Side-chain swaps in a minibinder against a Marinilabiliales protein

The target is a cyclic nucleotide-binding domain-containing protein from Marinilabiliales.

Target sequence: MDKLIAYIESIVLLTQEEKDLVSNLAEIEVYKKNDFVLEHGSRCNKIWFVKSGMLRKFHLFEGKEITSWIHIENDIVTSLSAYAQQTVSEEYIQACEDSELISITRSNSEKLAKYDSFKEFSNTLMEKEFVNIDIHTKMLNQLEAKGKFEYLCKIAPEIIKRAKLGYIASILGITQETLSRVRK

Starting binder: EKEKVKSYSPEEKKKILERFRKRKEKFSKQFEFSKVRELLSDEDLEFFENYFKHLDRKIKLLE

Structure prediction before any mutation:
């Protein structure tokens, strides 16, 4: 729990009572490489924090996997639309390596939301996610392959280091051949 | 918030202060790259400005 608490305390201030509440409401989940954290067609009632490991978020289009993002340590992960709208997920969340996650259910997150610190934390995360989506969309539409690669190097260097080449290429909407050429 | 800071030991203050400083540094890198590459809307610029103000306010409380 200390890693999750440290993450929250990088954004807001917490009392000991609030730290204890997070520790009591959160649960540790362990996944082996290739295990699914969330499958297409399942409801998503949890938010996950990556304590260790790597998760891939992807969907299927015409039988092919399209990777939208890779999540590593200190990331908050969920199927946002499925979680927010309480619908079935159209995407998968899969462990790319042995992973340890800290989960909070939707119902338990609502208990946290009664505290001003957790309201502030949640609002900040949502605003940041909106901005990240906007920037990412513009990166895909406005930058050429080299600029796209430089974007990931600047904002997510550990993904570049750790993720399979094919996942990185899929995130950037370019071929693996093109990615190999611009990495040099 | 002032009340929360009073309850922190000097060691806790130092750890929490370093966490806010590291977060500010990380977001400064993203901001700088995205601004130079013209990837930011006016709304994105406002978010970053408010977010840096937020982090700076927390840092001042802990210093």
């Amino acid at each position: 729990m200390d890693k999750l608490i440290a993450y929250i305390e990088s954004i807001v201030l917490l009392t000991q009572e609030e730290k204890d509440l997070v520790s009591n409401l959160a649960e540790i989940e362990v996944y082996k490489k290739n295990d699914f954290v969330l499958e297409h067609g399942s409801r998503c009632n949890k938010i996950w924090f990556v304590k260790s490991g790597m998760l891939r978020k992807f969907h299927l289009f015409e039988g092919k996997e399209i990777t939208s993002w890779i999540h590593i340590e200190n990331d908050i992960v969920t199927s946002l639309s499925a979680y927010a709208q309480q619908t079935v997920s159209e995407e998968y969340i899969q462990a790319c390596e042995d992973s340890e996650l800290i989960s909070i259910t939707r119902s338990n997150s609502e208990k946290l939301a009664k505290y001003d610190s957790f309201k502030e934390f949640s609002n900040t995360l949502m605003e940041k996610e909106f901005v990240n989506i906007d920037i990412h969309t513009k990166m895909l539409n406005q930058l050429e392959a080299k600029g796209k690669f430089e974007y990931l190097c600047k904002i997510a260097p550990e993904i570049i280091k750790r993720a399979k080449l094919g996942y990185i290429a899929s995130i950037l909407g370019i071929t693996q051949e093109t990615l190999s050429r611009v990495r040099k | 918030e002032k009340e929360k800071v009073k309850s922190y030991s000097p060691e806790e203050k130092k750890k929490i202060l370093e966490r806010f400083r590291k977060r500010k540094e990380k977001f400064s890198k993203q901001f700088e790259f995205s601004k130079v590459r013209e990837l930011l809307s006016d709304e994105d610029l406002e978010f970053f400005e408010n977010y840096f103000k937020h982090l700076d306010r927390k840092i001042k409380l802990l210093e």

None of these binders has been made or tested, and all structures and binding effects are predictions.

Trial 1. The binder swaps are R to H at position 23, in helix 2, and D to E at position 44, in helix 3. R23 hydrogen-bonds to target S10 and touches I11, while D44 lies against target V131 and the like-charged D134. The prediction places the pair below the starting design, which is retained. E44 gains a salt bridge to target K138 but remains near D134. H23 loses the hydrogen bonds, and the bridge from binder R37 to target E150 disappears. The losses may outweigh the gain, though neither swap can be blamed alone.

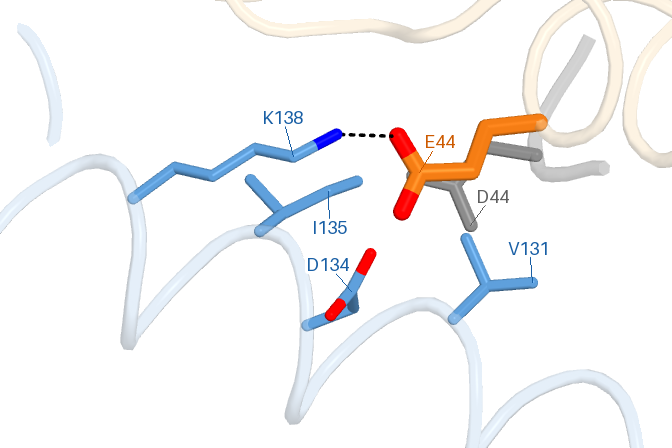
D to E at position 44 near target V131, D134 and K138, with the old side chain gray, the new one orange and target residues blue. Only one of the repeated predictions is pictured each time, with dashes for its possible hydrogen bonds; the description keeps to bonds found in a majority of the models.

Trial 2. The swaps are R to Y at position 37 and E to I at position 38, where helix 2 runs into a loop. R37 pairs with target E150, and E38 only grazes target Q142. With both introduced, the modelled complex is tighter, and this becomes the best design so far. Y37 rests on target L143, E150 and Y151, I38 meets target K138, M139 and Y151, and binder S34 gains a hydrogen bond to Y151. Covering this largely nonpolar patch probably repays the lost salt bridge.

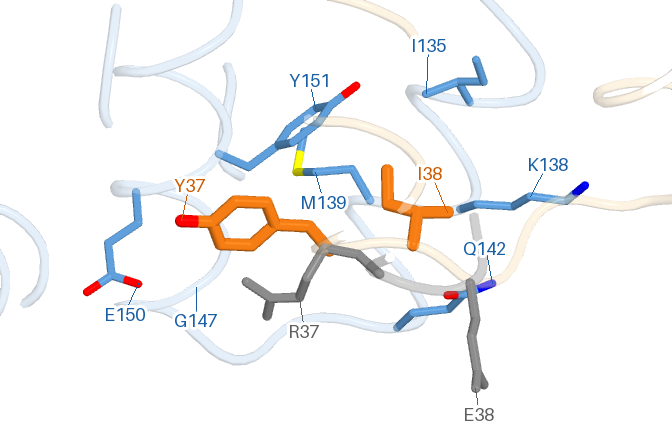
R to Y at position 37 and E to I at position 38, near target K138, M139, E150 and Y151.

Trial 3. The swaps are F to M at position 20, R to H at position 23, I to G at position 38 and Y to H at position 51. F20 spans target E9 through L13, R23 bonds to target S10, I38 covers the patch around target M139, and Y51 touches target T124 and K128. The resulting binder is predicted to be tighter, and all four swaps are carried forward. The new residues at 20, 23 and 51 touch less of the target. However, the G38 backbone hydrogen-bonds to target Q142, and binder L39 gains contact with target I135, K138 and M139. A flexible glycine may let the loop seat L39 better, although no swap is isolated.

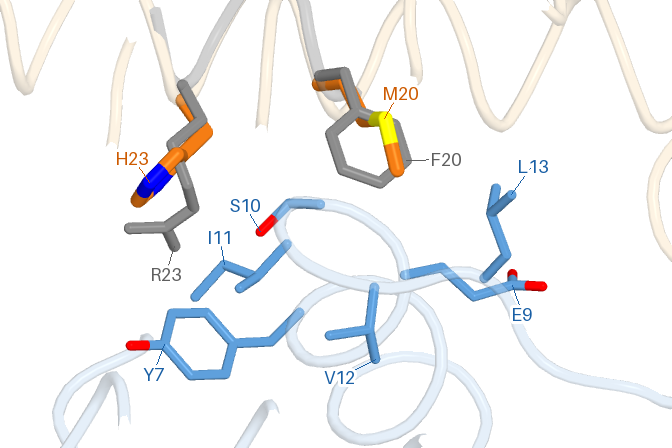
F to M at position 20 and R to H at position 23, beside target S10, I11, V12 and L13.

Trial 4. In helix 2, the swaps are Q to K at position 30 and F to Y at position 33. Q30 hydrogen-bonds to target N132, and F33 leans on target K154 and I155. The variant is computed to bind about as tightly as the best design so far and is not adopted. K30 preserves the bond and Y33 still touches K154, so these look like near-equivalent replacements.

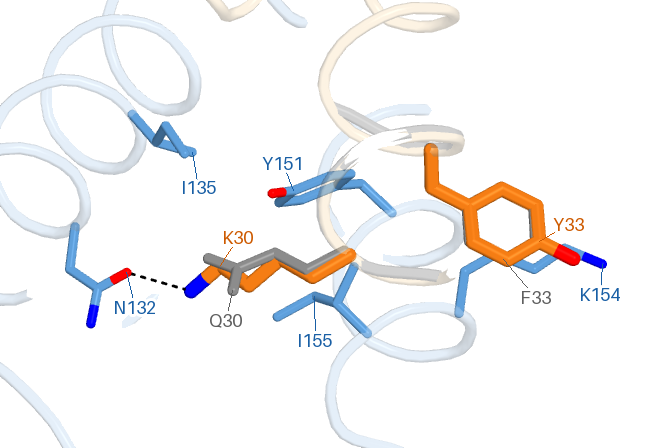
Q to K at position 30 and F to Y at position 33, near target N132, K154 and I155.

Trial 5. The swaps are V to F at position 5, Y to M at position 8, M to V at position 20 and L to G at position 62. Y8 bonds to the backbone of target L14, and the other three touch target L13, V5 only faintly. With these swaps, the binder is expected to bind far less avidly, and they are dropped. No reliable bound structure emerges, so contacts cannot explain the result. Disturbing so much around L13 at once is a possible cause.

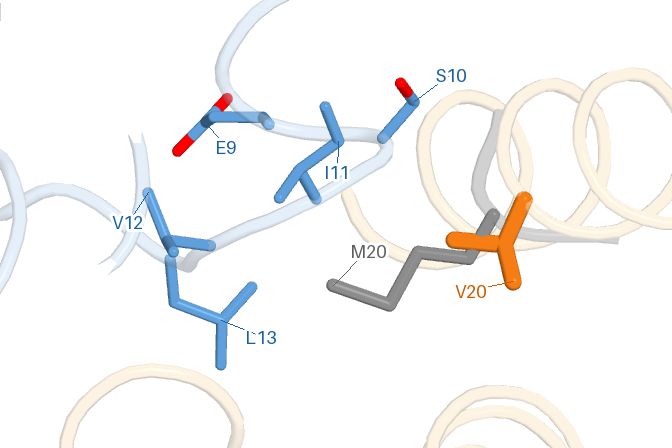
M to V at position 20, with target S10, V12 and L13.

Trial 6. The swaps are E to R at position 1, E to D at position 12, L to M at position 39 and L to F at position 55. E1 touches target L13, E12 pairs with target K19, L39 nests among target I135, K138, M139, L143 and Y151, and L55 skims target S10 and I11. Modelling places the set far below the best design so far. R1 and D12 make no lasting contact, M39 loses I135, and F55 adds nothing. The shorter aspartate probably cannot reach K19, one of several losses that may contribute.

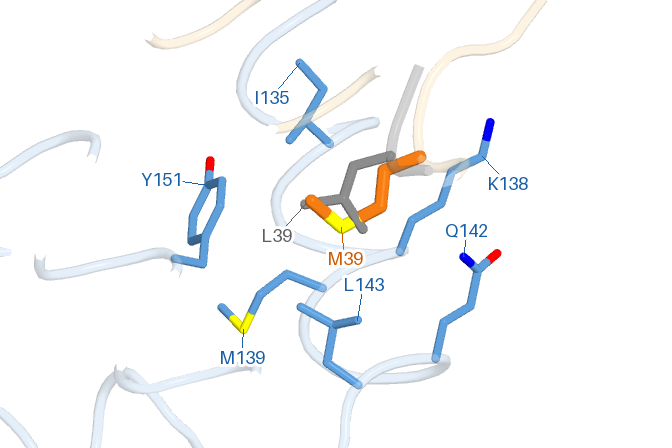
L to M at position 39, among target I135, K138, M139, L143 and Y151.

Trial 7. The swaps are R to Y at position 19 and Q to T at position 30. R19 forms a salt bridge with target E9, and Q30 bonds to target N132. When they are introduced, the predicted complex is about as strong, and the best design so far stands. Y19 lies along target A6, E9 and S10, while T30 merely brushes target I155. Both polar links seem dispensable here, perhaps because ring packing compensates.

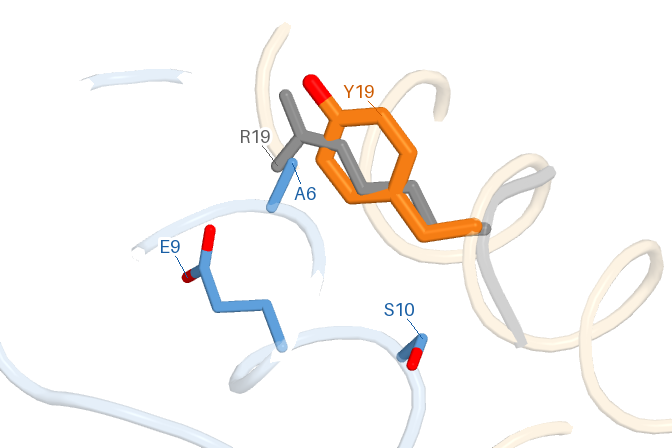
R to Y at position 19, against target A6, E9 and S10.

Trial 8. The swaps are V to L at position 5, in helix 1, and F to Y at position 47, in helix 3. V5 grazes target L13, and F47 rests on target E127, K128 and V131. The result is a looser binder in the prediction and is set aside. Both new residues keep the same partners, so the contacts do not explain the decline. Partly burying an unpaired hydroxyl on Y47 is one possibility.

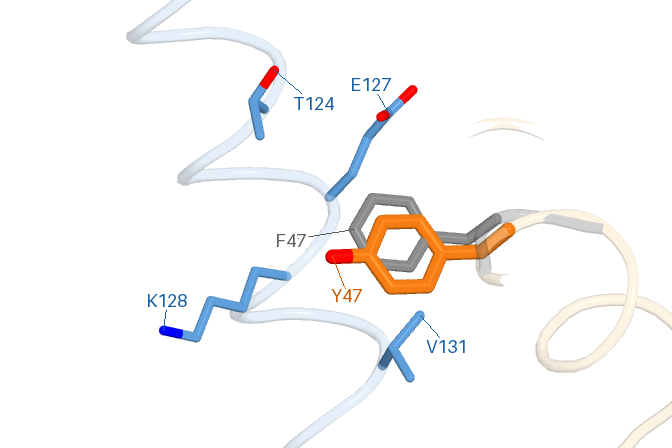
F to Y at position 47, near target E127, K128 and V131.

Trial 9. The swaps are G to P at position 38, L to F at position 40, L to Y at position 55 and K to Y at position 58. G38 bonds to target Q142, L40 touches target I135, L55 skims target S10 and I11, and K58 pairs with target E120. The modelled complex binds far less tightly than that of the best design so far. F40 and Y55 keep their partners, but P38 loses contact and Y58 trades the salt bridge for a hydrogen bond. Proline is rigid and has no backbone NH, which may suit this loop poorly.

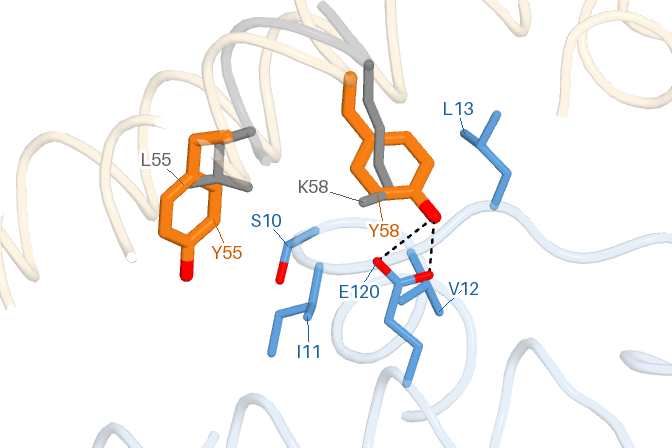
K to Y at position 58 and L to Y at position 55, near target S10, I11, L13 and E120.

Trial 10. The swaps are H to Y at position 23, S to R at position 34, F to I at position 48 and H to M at position 51. H23 touches target S10 and I11, S34 bonds to target Y151, F48 covers target V131 and I135, and H51 grazes target I11 and T124. This binder is expected to hold the target far less avidly and is discarded. Y23 gains a bond to target K128 and M51 meets T124, but I48 loses contact. R34 keeps the Y151 bond while pressing on target I135 and I155. Lost aromatic packing and a charge in nonpolar surroundings are plausible costs.

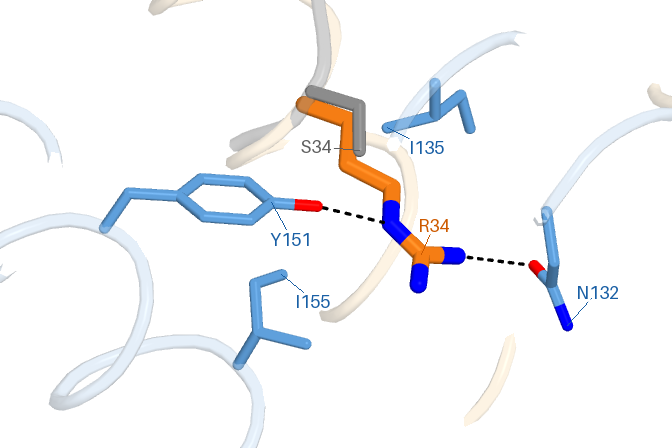
S to R at position 34, among target I135, Y151 and I155.

Trial 11. The swaps are Y to Q at position 37 and F to I at position 47. Y37 lies on target L143 and Y151, and F47 on target E127, K128 and V131. The calculation places the pair roughly level with the best design so far, which stays. Q37 makes only faint contact, binder F33 picks up Y151, and I47 touches target E127, F130 and V131. Neither original ring appears essential in this setting.

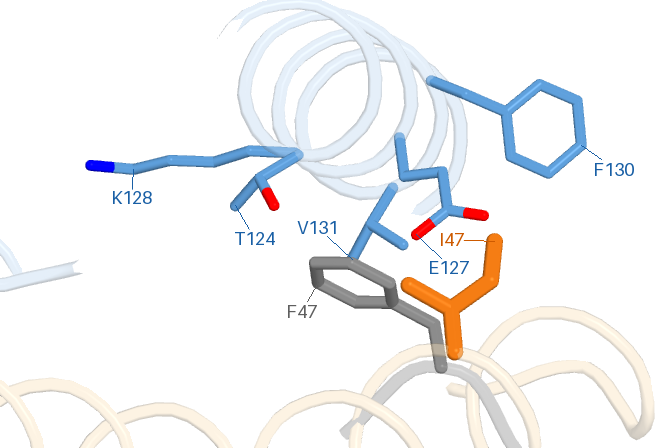
F to I at position 47, near target E127, F130 and V131.

Trial 12. The swaps are E to L at position 1 and F to H at position 27. E1 touches target L13 near the like-charged E120, and F27 rests on target K128. With both in place, predicted binding is essentially unchanged, and neither is kept. L1 retains L13, and H27 adds a hydrogen bond to K128. The repulsion from E120 is probably minor at this chain end.

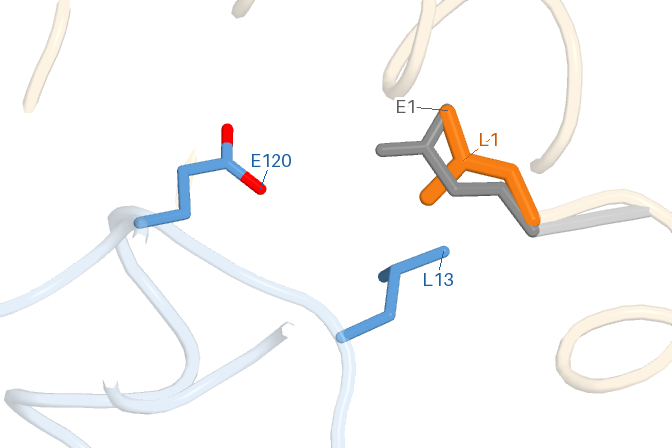
E to L at position 1, with target L13 and E120.

Trial 13. The swaps are F to A at position 33, S to R at position 34, L to F at position 39 and L to R at position 40. F33 touches target K154 and I155, S34 bonds to target Y151, and both leucines meet target I135, with L39 reaching across to M139 and L143. The resulting binder is predicted to be far looser and is rejected. A33 loses I155, R34 bonds to target N132 instead, and F39 retains only I135. R40 gains a salt bridge to target D134, which apparently cannot make up for the dismantled nonpolar cluster.

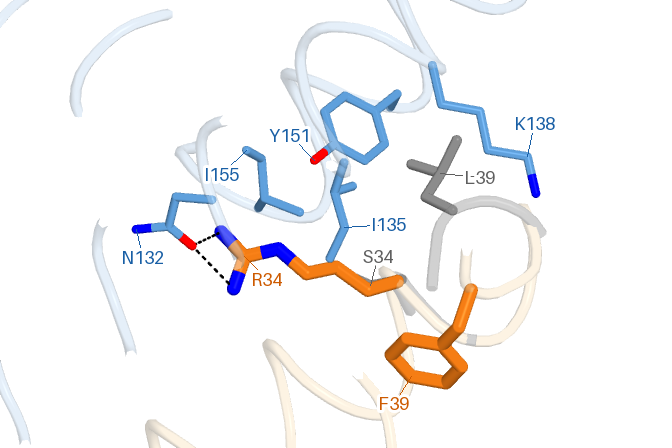
L to F at position 39 and S to R at position 34, near target N132, I135 and Y151, with the old binder superposed on the new pose.

Trial 14. The swaps are E to R at position 1, Q to T at position 30, S to L at position 34 and L to F at position 39. The old residues respectively engage target L13, N132, Y151 and the patch around M139. The variant is computed to bind far less tightly than the best design so far. R1 and T30 hardly reach the target. L34 and F39 both find nonpolar partners, but the hydrogen bonds from binder positions 30, 34 and 38 are gone. Since T30 is tolerated in trial 7, crowding at 34 and 39 is a likelier cause.

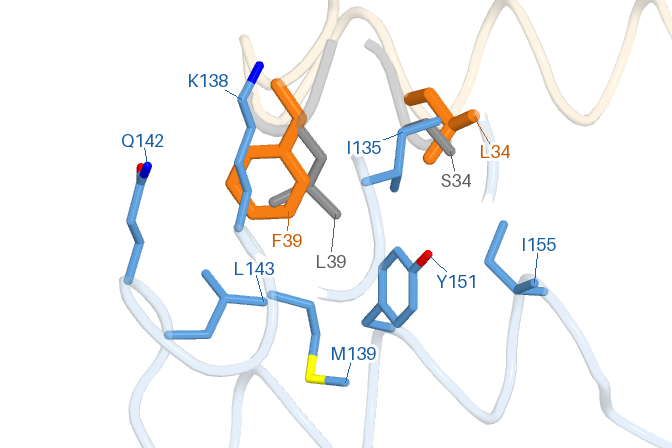
L to F at position 39 and S to L at position 34, near target I135, M139, Y151 and I155.

Trial 15. The swaps are L to M at position 39 and K to Y at position 58. L39 occupies the patch around target M139, and K58 touches target V12 and pairs with E120. The binder is expected to bind less avidly, so the pair is dropped. M39 keeps all of leucine's partners, and Y58 hydrogen-bonds to E120. The lost charge pairing, or a poorer fit of the more flexible methionine, could be responsible.

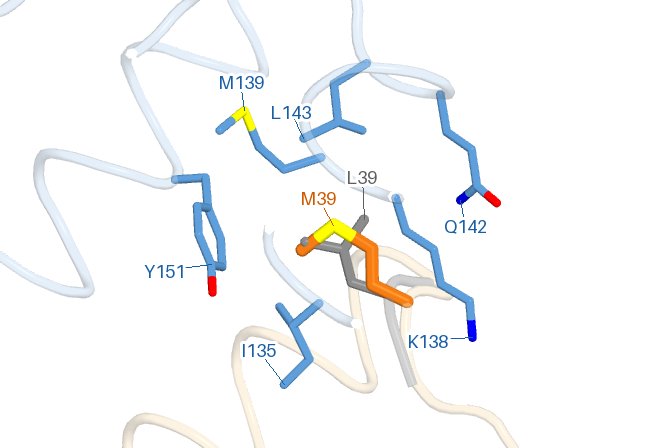
L to M at position 39, with target I135, M139, L143 and Y151.

Trial 16. The swaps are K to V at position 4, M to H at position 20, H to F at position 23 and Y to L at position 37. K4 bonds to the target L13 backbone and pairs with target E18, M20 and H23 lie between target S10 and L13, and Y37 covers target L143 and Y151. The prediction puts the set below the best design so far. V4 loses both polar links and L37 loses L143. H20 bonds to the target E9 backbone but leaves V12 and L13, while F23 adds target K128. A weaker hold around L13 may be the main cost.

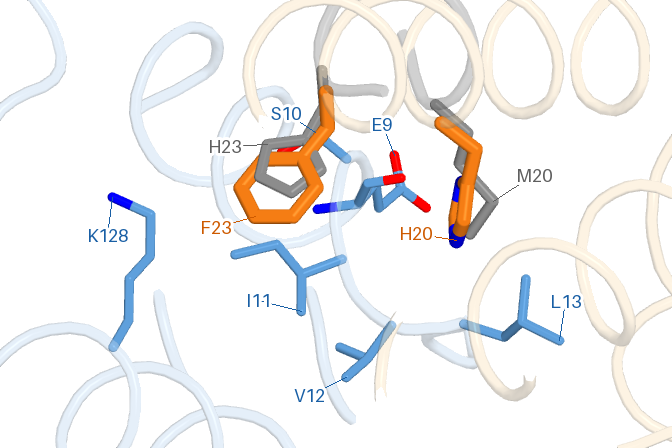
M to H at position 20 and H to F at position 23, near target E9, S10, I11 and K128.

Trial 17. The swaps are Y to F at position 8, L to Q at position 39, F to L at position 47 and K to N at position 58. The old residues respectively engage the target's L14 backbone, M139 patch, V131 and E120. When they are replaced, the modelled complex is far weaker, and the set is discarded. L47 stays on V131, but F8 loses the hydrogen bond and N58 the salt bridge. Q39 makes only a backbone bond to target K138, suggesting that a polar side chain suits this patch poorly.

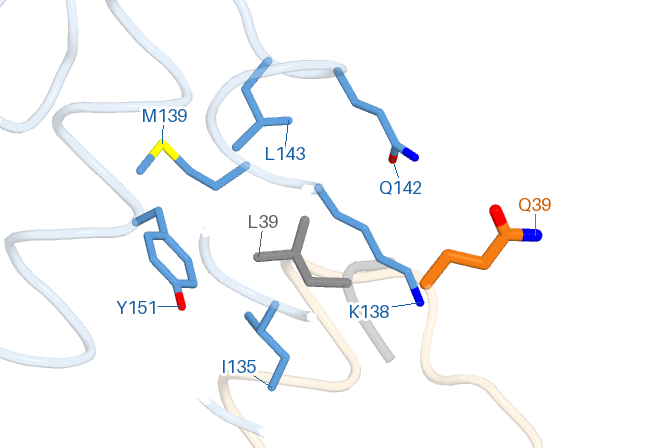
L to Q at position 39, near target I135, K138, M139 and L143.

Trial 18. The swaps are K to S at position 4, Y to I at position 37, G to Y at position 38 and F to H at position 47. K4 engages target L13, T15 and E18, Y37 and G38 meet target L143 and Q142 respectively, and F47 covers target V131. The outcome is a far looser predicted binder, which is not kept. Its placement on the target is too uncertain for contacts to supply a reason.

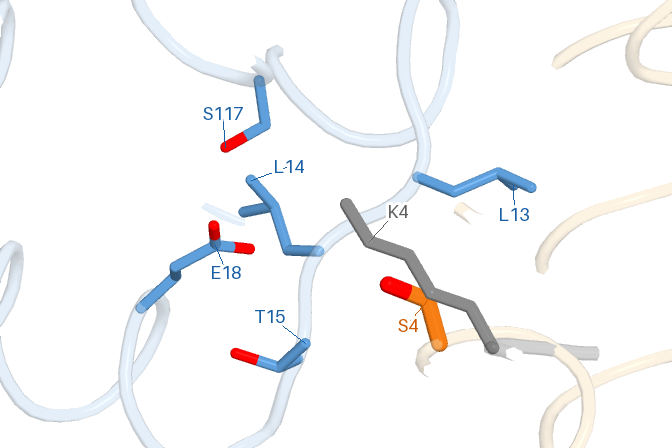
K to S at position 4, with target L13, T15 and E18.

The best design overall comes from trial 3 and is predicted to bind better than the start, with a confidently modelled interface. It carries M20, H23, Y37, G38 and H51.

Final binder: EKEKVKSYSPEEKKKILERMRKHKEKFSKQFEFSKVYGLLSDEDLEFFENHFKHLDRKIKLLE

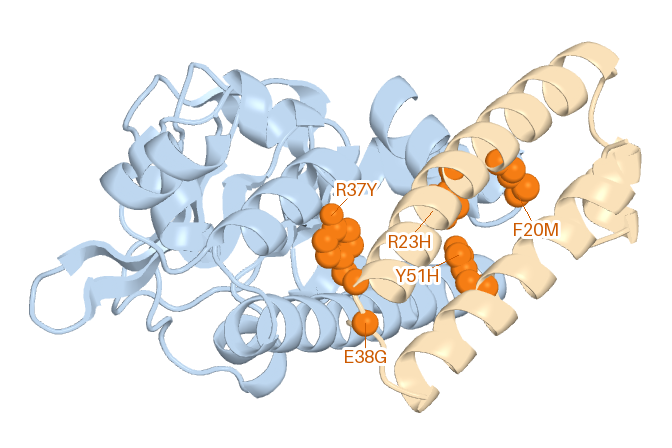
The final complex, with the target pale blue, the binder pale orange and side chains that differ from the start as orange spheres.

The predictions favor a binder that covers two regions of this target, although no swap is tested alone. At the patch formed by target I135, M139, L143 and Y151, they favor leucine at binder position 39, a small hydrogen-bonding serine at 34, a flexible glycine at 38 and an uncharged residue at 37. Nonpolar side chains at binder positions 40, 47 and 48 extend this cover along target I135 and V131. Around target S10 to L14, they favor nonpolar packing from binder M20 and the hydrogen bond from Y8, flanked by salt bridges from binder K4, E12 and K58 to target E18, K19 and E120.

Binder positions 1, 19, 27, 30 and 33 accept some substitutions with little predicted effect. The changes to avoid are a larger residue at 34, proline or tyrosine at 38, methionine, phenylalanine or glutamine at 39, and loss of the lysines at 4 and 58, since every variant carrying one of these is predicted to bind more weakly.